Mutating a nanobody against a BrnT family toxin

The target was a BrnT family toxin: MKIKGIYWDDGNISHCQKHGVSIAEIEYVLHRVEFRIPDPFPNEPRYRTAGETAEGRYVFIVYMEYTKDDEMYLRPISTRYMHRKEIKKYEQFKKTMDKSTN

The starting nanobody, numbered sequentially along its chain, was: QVQLQESGGGLVQAGGSLRLSCAASGNSISDYGMGWYRQAPGKEREFVASIYDEDFTDYADSVKGRFTISRDNAKNTVYLQMNSLKPEDTAVYYCAVDDIFFPGRPSAVEYWGQGTQVTVSS

Folding the sequences together gives this model.
């Protein structure tokens, strides 16, 4: 999937940083998305993903795909750092995804 | 480790309202996605509502417009406001810590509460 960028507006810019994750961290992870899981409520194109920042911190992101002028953007909705138990699940899930392509 | 205790269940007539509370202890719920599930007699436990943060909530189709999930992180508490109750809403209601990747799936729930009975009479 090819994206133009990360979309920020008044509705999401402060909300996504509410739990301490910076814009720079969110953008770093969203430009390197390795997987996306559709939200179980499919009335909107919402996805869940996670990744490591450049500093090795683990971030969880809920985002939407947003089309403007035929360009695809990712619009973050909610973000936070993952706690240790969630990180273990994430690492296990990544290993399963690698094997599921077989 | 998170411990969850529900309260606020009871008997109510159809069309009435109840507010369920879920008090958490052990860890702050601000770090978790939280949900409500229910189990009617003879049925499997099913998703009712989830809250990831105050502006990011999801609902089962059968309760949309009637139920509202909310959280108060300062009180470490999750709420379910249930309006326009129907006999079909009769169930044991469970508070839960949802899985961050697969919310709304009972098999993926990290922690369950003890449950509170809601009975809606005609």

All structures and binding outcomes described here were predicted computationally, not measured.

Round 1 tried Y32R+D53E, and the predicted effect was positive. In CDR1, Arg32 kept the tyrosine's packing on target His83 and added a salt bridge to Glu86. In CDR2, Glu53 retained hydrogen bonds to target His15 and Ser78 and, being a methylene longer, also reached His19 and paired with Lys18. Either mutation could have supplied the gain, and both entered the running best.

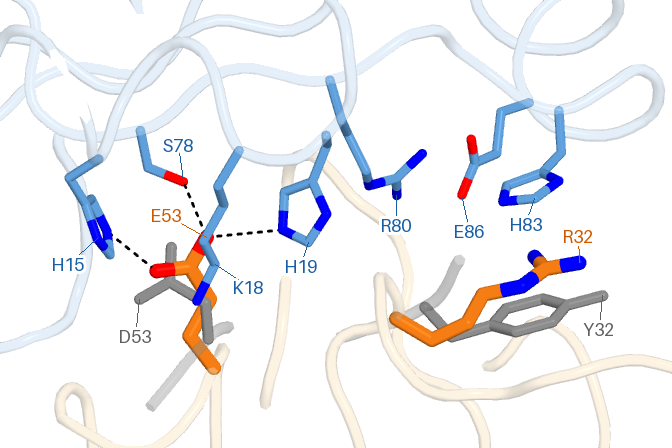
D53E and Y32R near target His15, Lys18, His19, Ser78, His83 and Glu86, with old side chains gray, new ones orange and target residues blue. Dashes in these pictures mark polar contacts in a single prediction; a bond that most other predictions lack is treated as absent in the text.

Round 2 introduced D31K+D99W+F101N, and computed binding fell sharply. The binder's Asp31 had engaged target Arg80 and His83, Asp99 had paired with target Lys89, and Phe101 had covered a largely hydrophobic target patch including Phe35, Ile37 and Phe60. The variant could not be placed reliably. Losing the aromatic ring or the charge pair was a plausible cause, but neither was isolated.

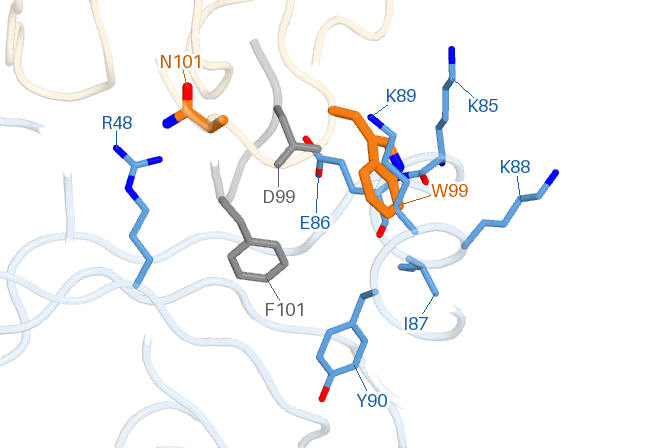
F101N and D99W overlaid on the earlier pose, near target Arg48, Glu86, Lys89 and Tyr90.

Round 3, Y52L+F56I+F102V, was favored by the calculation and became the running best. Leu52 lay against target Val62 and Ser78, giving up the tyrosine's hydrogen bond and its packing on Phe41 and Phe60. Ile56 stayed on target Arg46 and Ile77, while Val102 let go of target Ile37. Smaller side chains may have let their neighbors settle, since the binder's Phe47 and Glu53 gained packing.

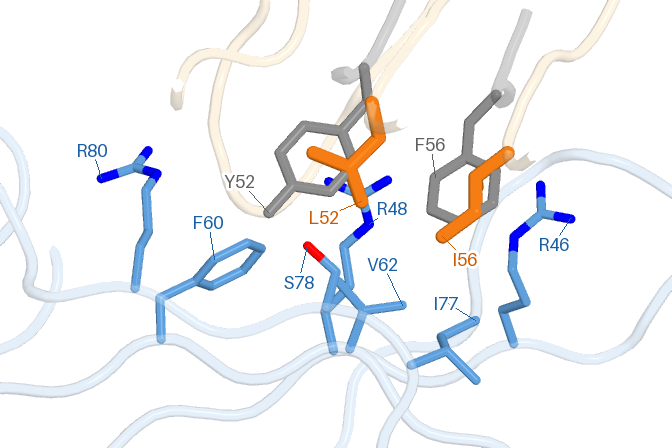
Y52L and F56I among target Arg46, Phe60, Val62, Ile77 and Ser78.

In round 4, I56L+D99Y proved far inferior by the score. Leu56 touched target Arg46 and Ile77 just as isoleucine had, whereas Tyr99 merely rested on target Lys89, where aspartate had formed a salt bridge. The binder's Arg32 also lost its bridge to target Glu86. Poorer charge pairing may have hurt, though the altered branching at 56 could also have mattered.

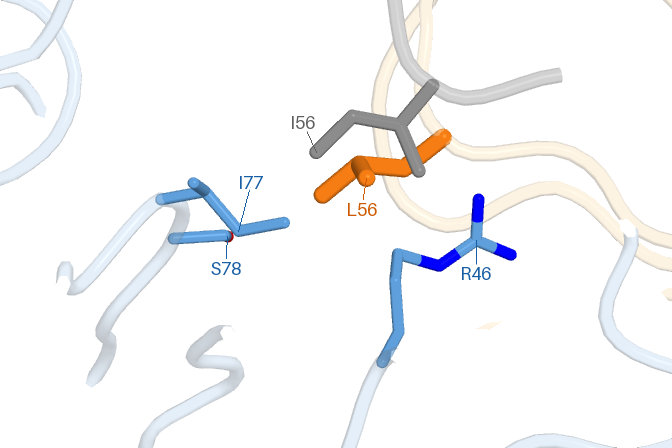
I56L beside target Arg46, Ile77 and Ser78.

Round 5 tested I100S alone, with a strongly negative predicted effect. In CDR3, Ile100 had packed against target Phe60 and Glu86 while its backbone hydrogen-bonded to Arg48. Serine has the same backbone groups, yet no dependable pose emerged, suggesting that the hydrophobic side chain was needed to seat the loop.

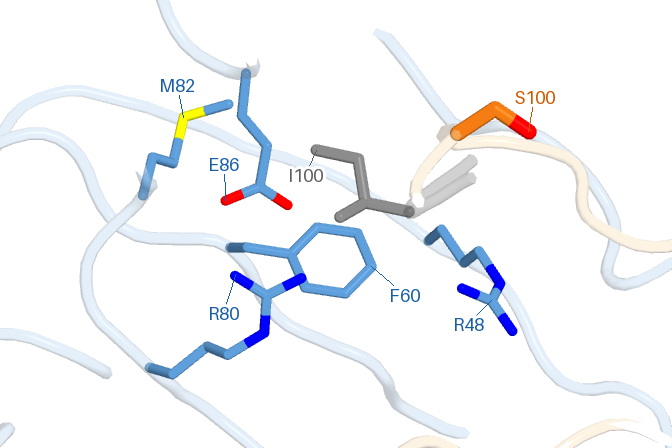
I100S with target Arg48, Phe60, Met82 and Glu86.

With D58M in round 6, computed binding went down. The binder's Asp58 had lain against target Phe41 and formed a salt bridge with Arg46. Neutral methionine did neither and touched target Pro40 instead. New contacts from the binder's Glu53 and Glu54 apparently did not make up for the missing acid.

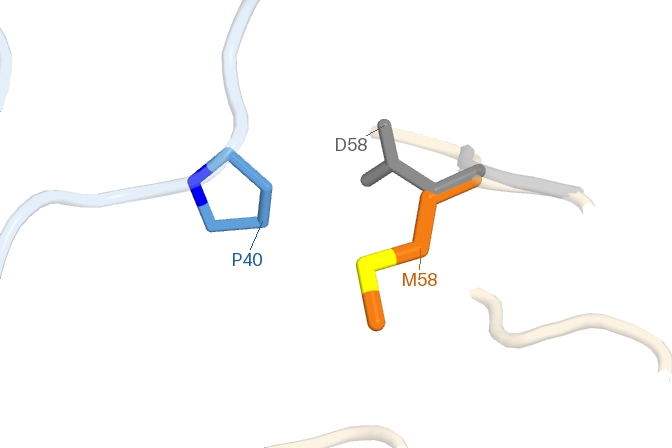
D58M near target Pro40, with the old binder overlaid on the new pose.

Round 7 made R32P, which left computed binding about level. Proline gave up the arginine's contacts with target His83 and Glu86, while the backbone of binder Thr57 gained a hydrogen bond to target Arg46. The arginine's contacts therefore seemed dispensable, or were offset elsewhere. The running best kept Arg32.

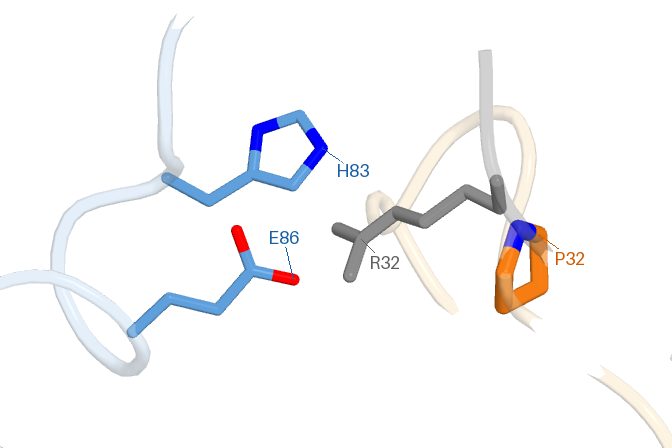
R32P beside target His83 and Glu86.

Round 8 restored the starting residue with R32Y, and the calculation strongly disfavored it. Tyr32 still leaned on target His83 but could not form the salt bridge to Glu86. Proline had lost that bridge too at no evident cost, so the contacts did not explain this drop.

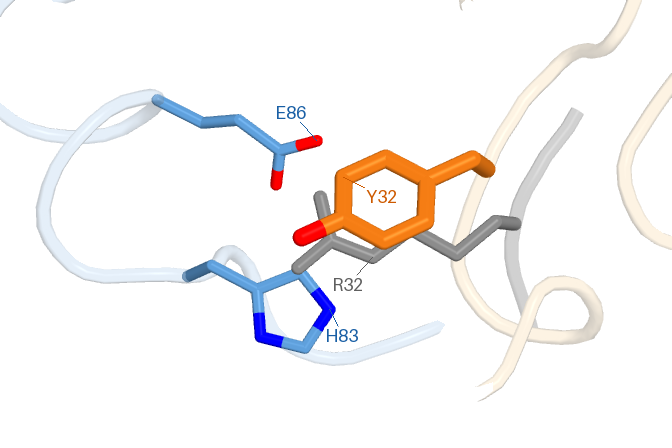
R32Y beside target His83 and Glu86.

Round 9 brought D55W, and computed binding went up. The binder's Asp55 had only grazed target His15. Tryptophan packed against both His15 and Lys18 and hydrogen-bonded to the backbone of target Ile77. Its broad ring and NH donor probably made use of a surface that the short acid had left open. Trp55 joined the running best.

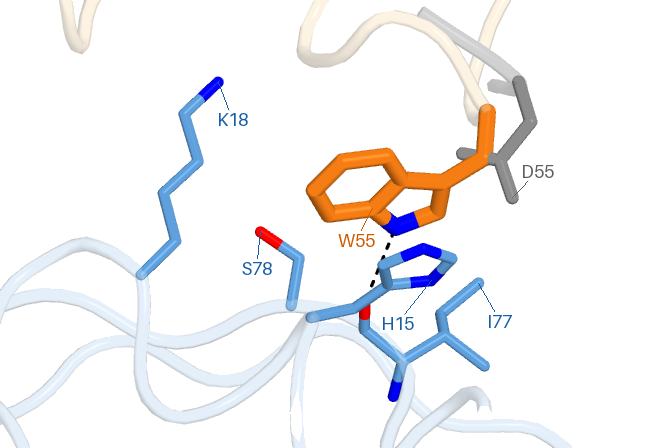
D55W with target His15, Lys18, Ile77 and Ser78.

For W55S+I100L in round 10, the predicted effect was strongly negative. Ser55 hardly reached target His15 and lost the tryptophan's packing and hydrogen bond. Leu100 kept the isoleucine's contacts with target Arg48, Phe60, Met82 and Glu86. The visible losses pointed toward position 55, without clearing the leucine.

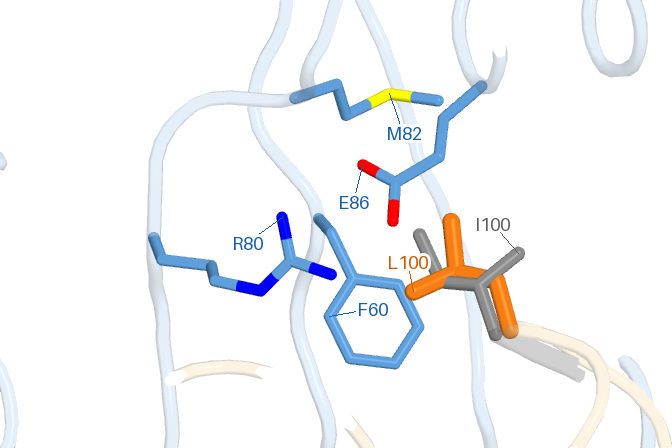
I100L among target Phe60, Arg80, Met82 and Glu86.

Round 11 combined D31L+W55Y+P103Y and was far inferior by the score. Leu31 kept the backbone hydrogen bond to target Arg80 but lost the bond to His83. Tyr55 held on to target His15 and Ile77 but not Lys18, and Tyr103 kept target Pro40 and Arg48 but not Phe41. These modest losses may have added up.

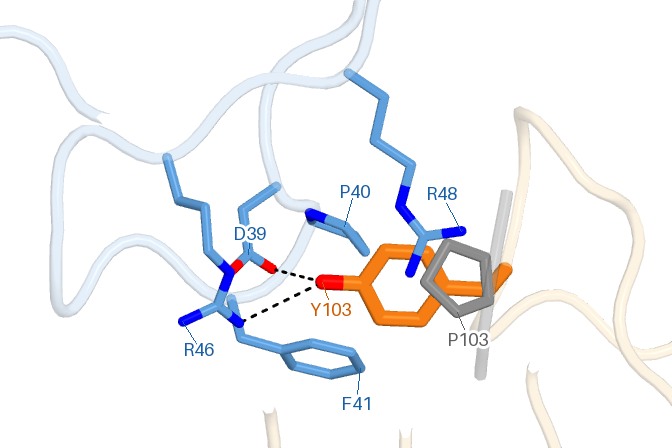
P103Y near target Pro40, Phe41 and Arg48.

W55G, in round 12, sent computed binding steeply down. Glycine made no lasting target contact, and the neighboring binder residues suffered too: Glu53 lost its salt bridge to target Lys18, and Ile56 came off target Arg46. This single mutation suggested that Trp55 both supplied packing and steadied CDR2, which a flexible glycine would do poorly.

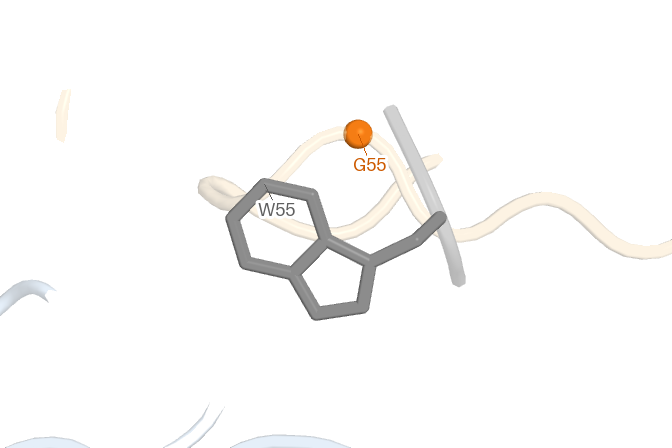
W55G with the old binder overlaid on the new pose and no target residue near enough to draw.

Round 13 paired E53L+I100T and was heavily disfavored by the calculation. No trustworthy pose was found. Leucine could not supply the polar bonds that Glu53 had made to target Lys18, His19 and Ser78, and threonine put a hydroxyl where Ile100 had met target Phe60 and Met82. Either mismatch might have been enough.

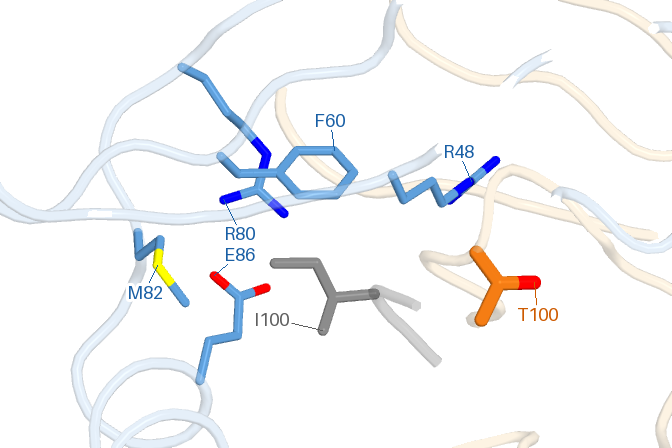
I100T overlaid on the earlier pose, near target Arg48, Phe60, Met82 and Glu86.

In round 14, S50W+E53I had a large negative predicted effect. The binder's Ser50 had only skimmed target Phe41, so tryptophan may have been too bulky there, while Ile53 removed the acid facing target Lys18. With the variant's placement uncertain, both explanations remained guesses.

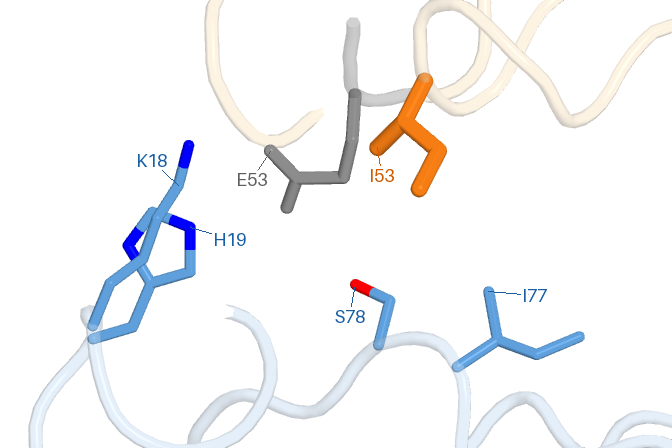
E53I with target Lys18, His19, Ile77 and Ser78.

Round 15 applied E53R+D99N+I100S, and computed binding dropped a long way. Arg53 reversed the charge that had faced target Lys18, Asn99 neutralized the partner of target Lys89, and no clear binding mode resulted. I100S had been similarly damaging alone, so little could be learned about the other two.

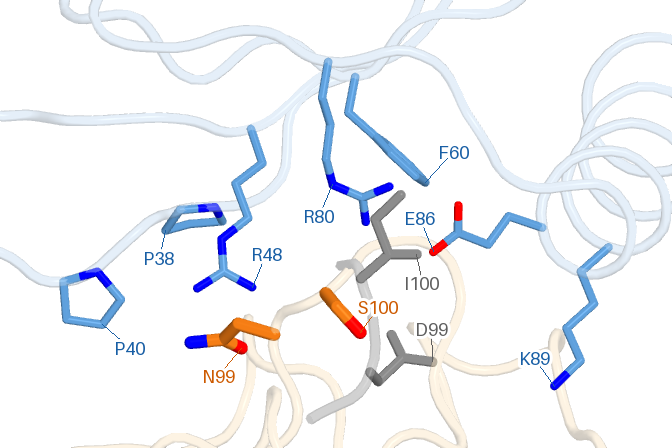
I100S and D99N near target Arg48, Phe60, Glu86 and Lys89.

The predicted effect of E54D in round 16 was roughly neutral. The binder's Glu54 had formed a salt bridge with target Lys18, which the shorter aspartate scarcely reached. That bridge seemed to add little, perhaps because binder Glu53 already paired with the same lysine. The running best retained Glu54.

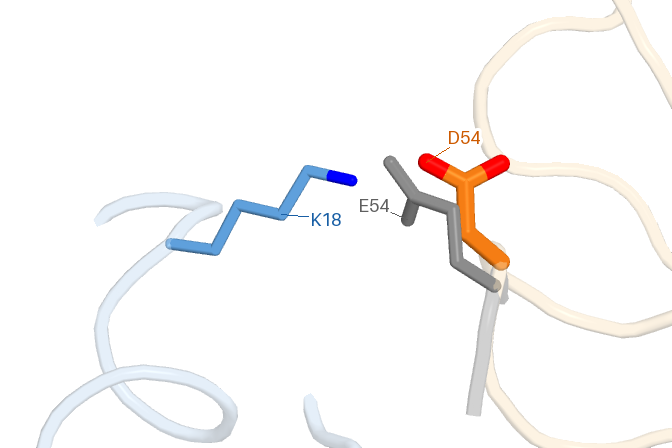
E54D beside target Lys18.

Round 17 used I100L+P103S, which came out much inferior by the score. Leu100 kept target Arg48 and Glu86 but left Phe60 and Met82, while Ser103 touched only target Pro40, losing Phe41 and Arg48. The nanobody also moved on the target. Since leucine had preserved its contacts in round 10, removing the rigid proline may have loosened CDR3, although this was not tested alone.

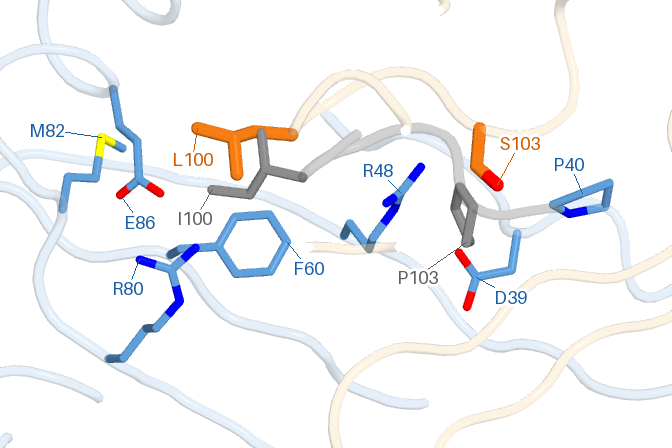
I100L and P103S among target Pro40, Arg48, Phe60, Met82 and Glu86.

D58T+Y111W lowered computed binding in round 18. Thr58 packed on target Pro40 and Phe41 and avoided the aspartate's unfavorable proximity to Glu44, but offered Arg46 only a hydrogen bond in place of a salt bridge. Tyr111 had just brushed target Lys85, and Trp111 found no consistent partner. As with D58M, losing the acid was a plausible cause.

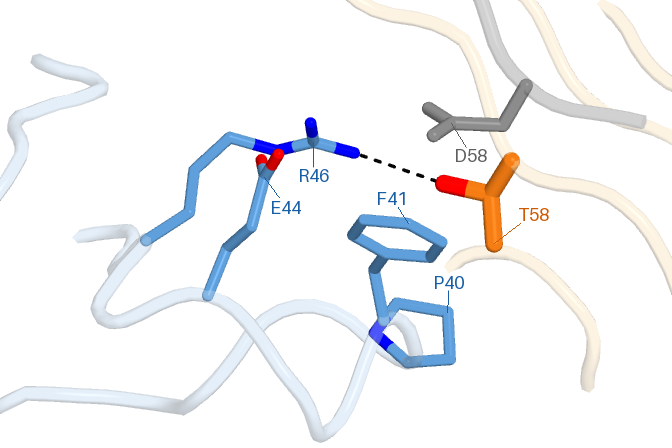
D58T with target Pro40, Phe41, Glu44 and Arg46.

Round 19 tried E53Y+G104L, which the calculation strongly disfavored. Tyr53 put a bulky neutral ring where glutamate had bonded to target Lys18, His19 and Ser78, and Leu104 added bulk where glycine had sat at the edge of target Phe41. The pose was too uncertain to show which mattered.

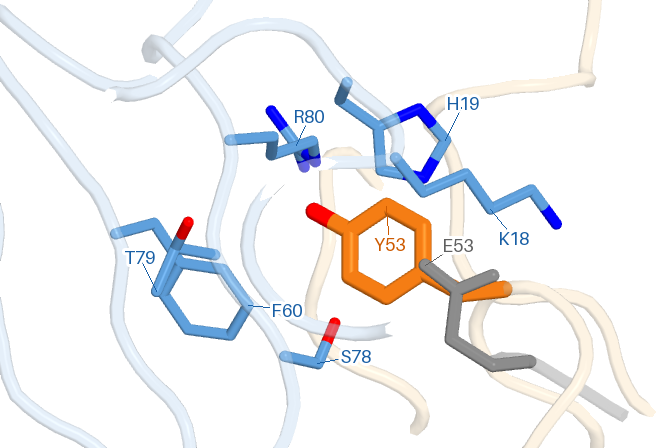
E53Y overlaid on the earlier pose, near target Lys18, His19, Phe60 and Ser78.

The best design overall came from round 9 and carried Y32R+Y52L+D53E+D55W+F56I+F102V. It was far superior to the start by the score, and its interface was predicted with confidence.

Its sequence was: QVQLQESGGGLVQAGGSLRLSCAASGNSISDRGMGWYRQAPGKEREFVASILEEWITDYADSVKGRFTISRDNAKNTVYLQMNSLKPEDTAVYYCAVDDIFVPGRPSAVEYWGQGTQVTVSS

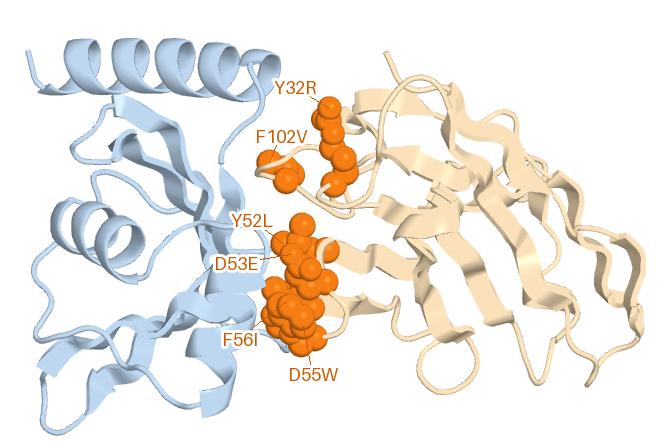
The whole final complex, with the target pale blue, the binder pale orange and side chains that differ from the start as orange spheres.

In CDR2, the predictions favored glutamate at 53, reaching target Lys18, His19 and Ser78, although that position was never mutated alone. Single mutations gave firmer support to tryptophan at 55, lying on target His15 and Lys18 and bonding to the Ile77 backbone, and to an acid at 58 facing target Arg46. The smaller aliphatic residues at binder positions 52, 56 and 102 were favored as a group.

In CDR3, they favored isoleucine at 100 against target Phe60 and Met82. Combined mutations also suggested keeping the binder's Phe101 on the hydrophobic patch around target Phe35 and Ile37, Pro103 against target Pro40 and Phe41, and Asp99 opposite target Lys89. There was some latitude elsewhere in the binder, with arginine or proline accepted at 32 and either acid at 54. By these predictions, the things to avoid were tyrosine at 32, a tiny side chain at 55, a small polar one at 100, and loss of the negative charge at 58 and probably at 53 and 99.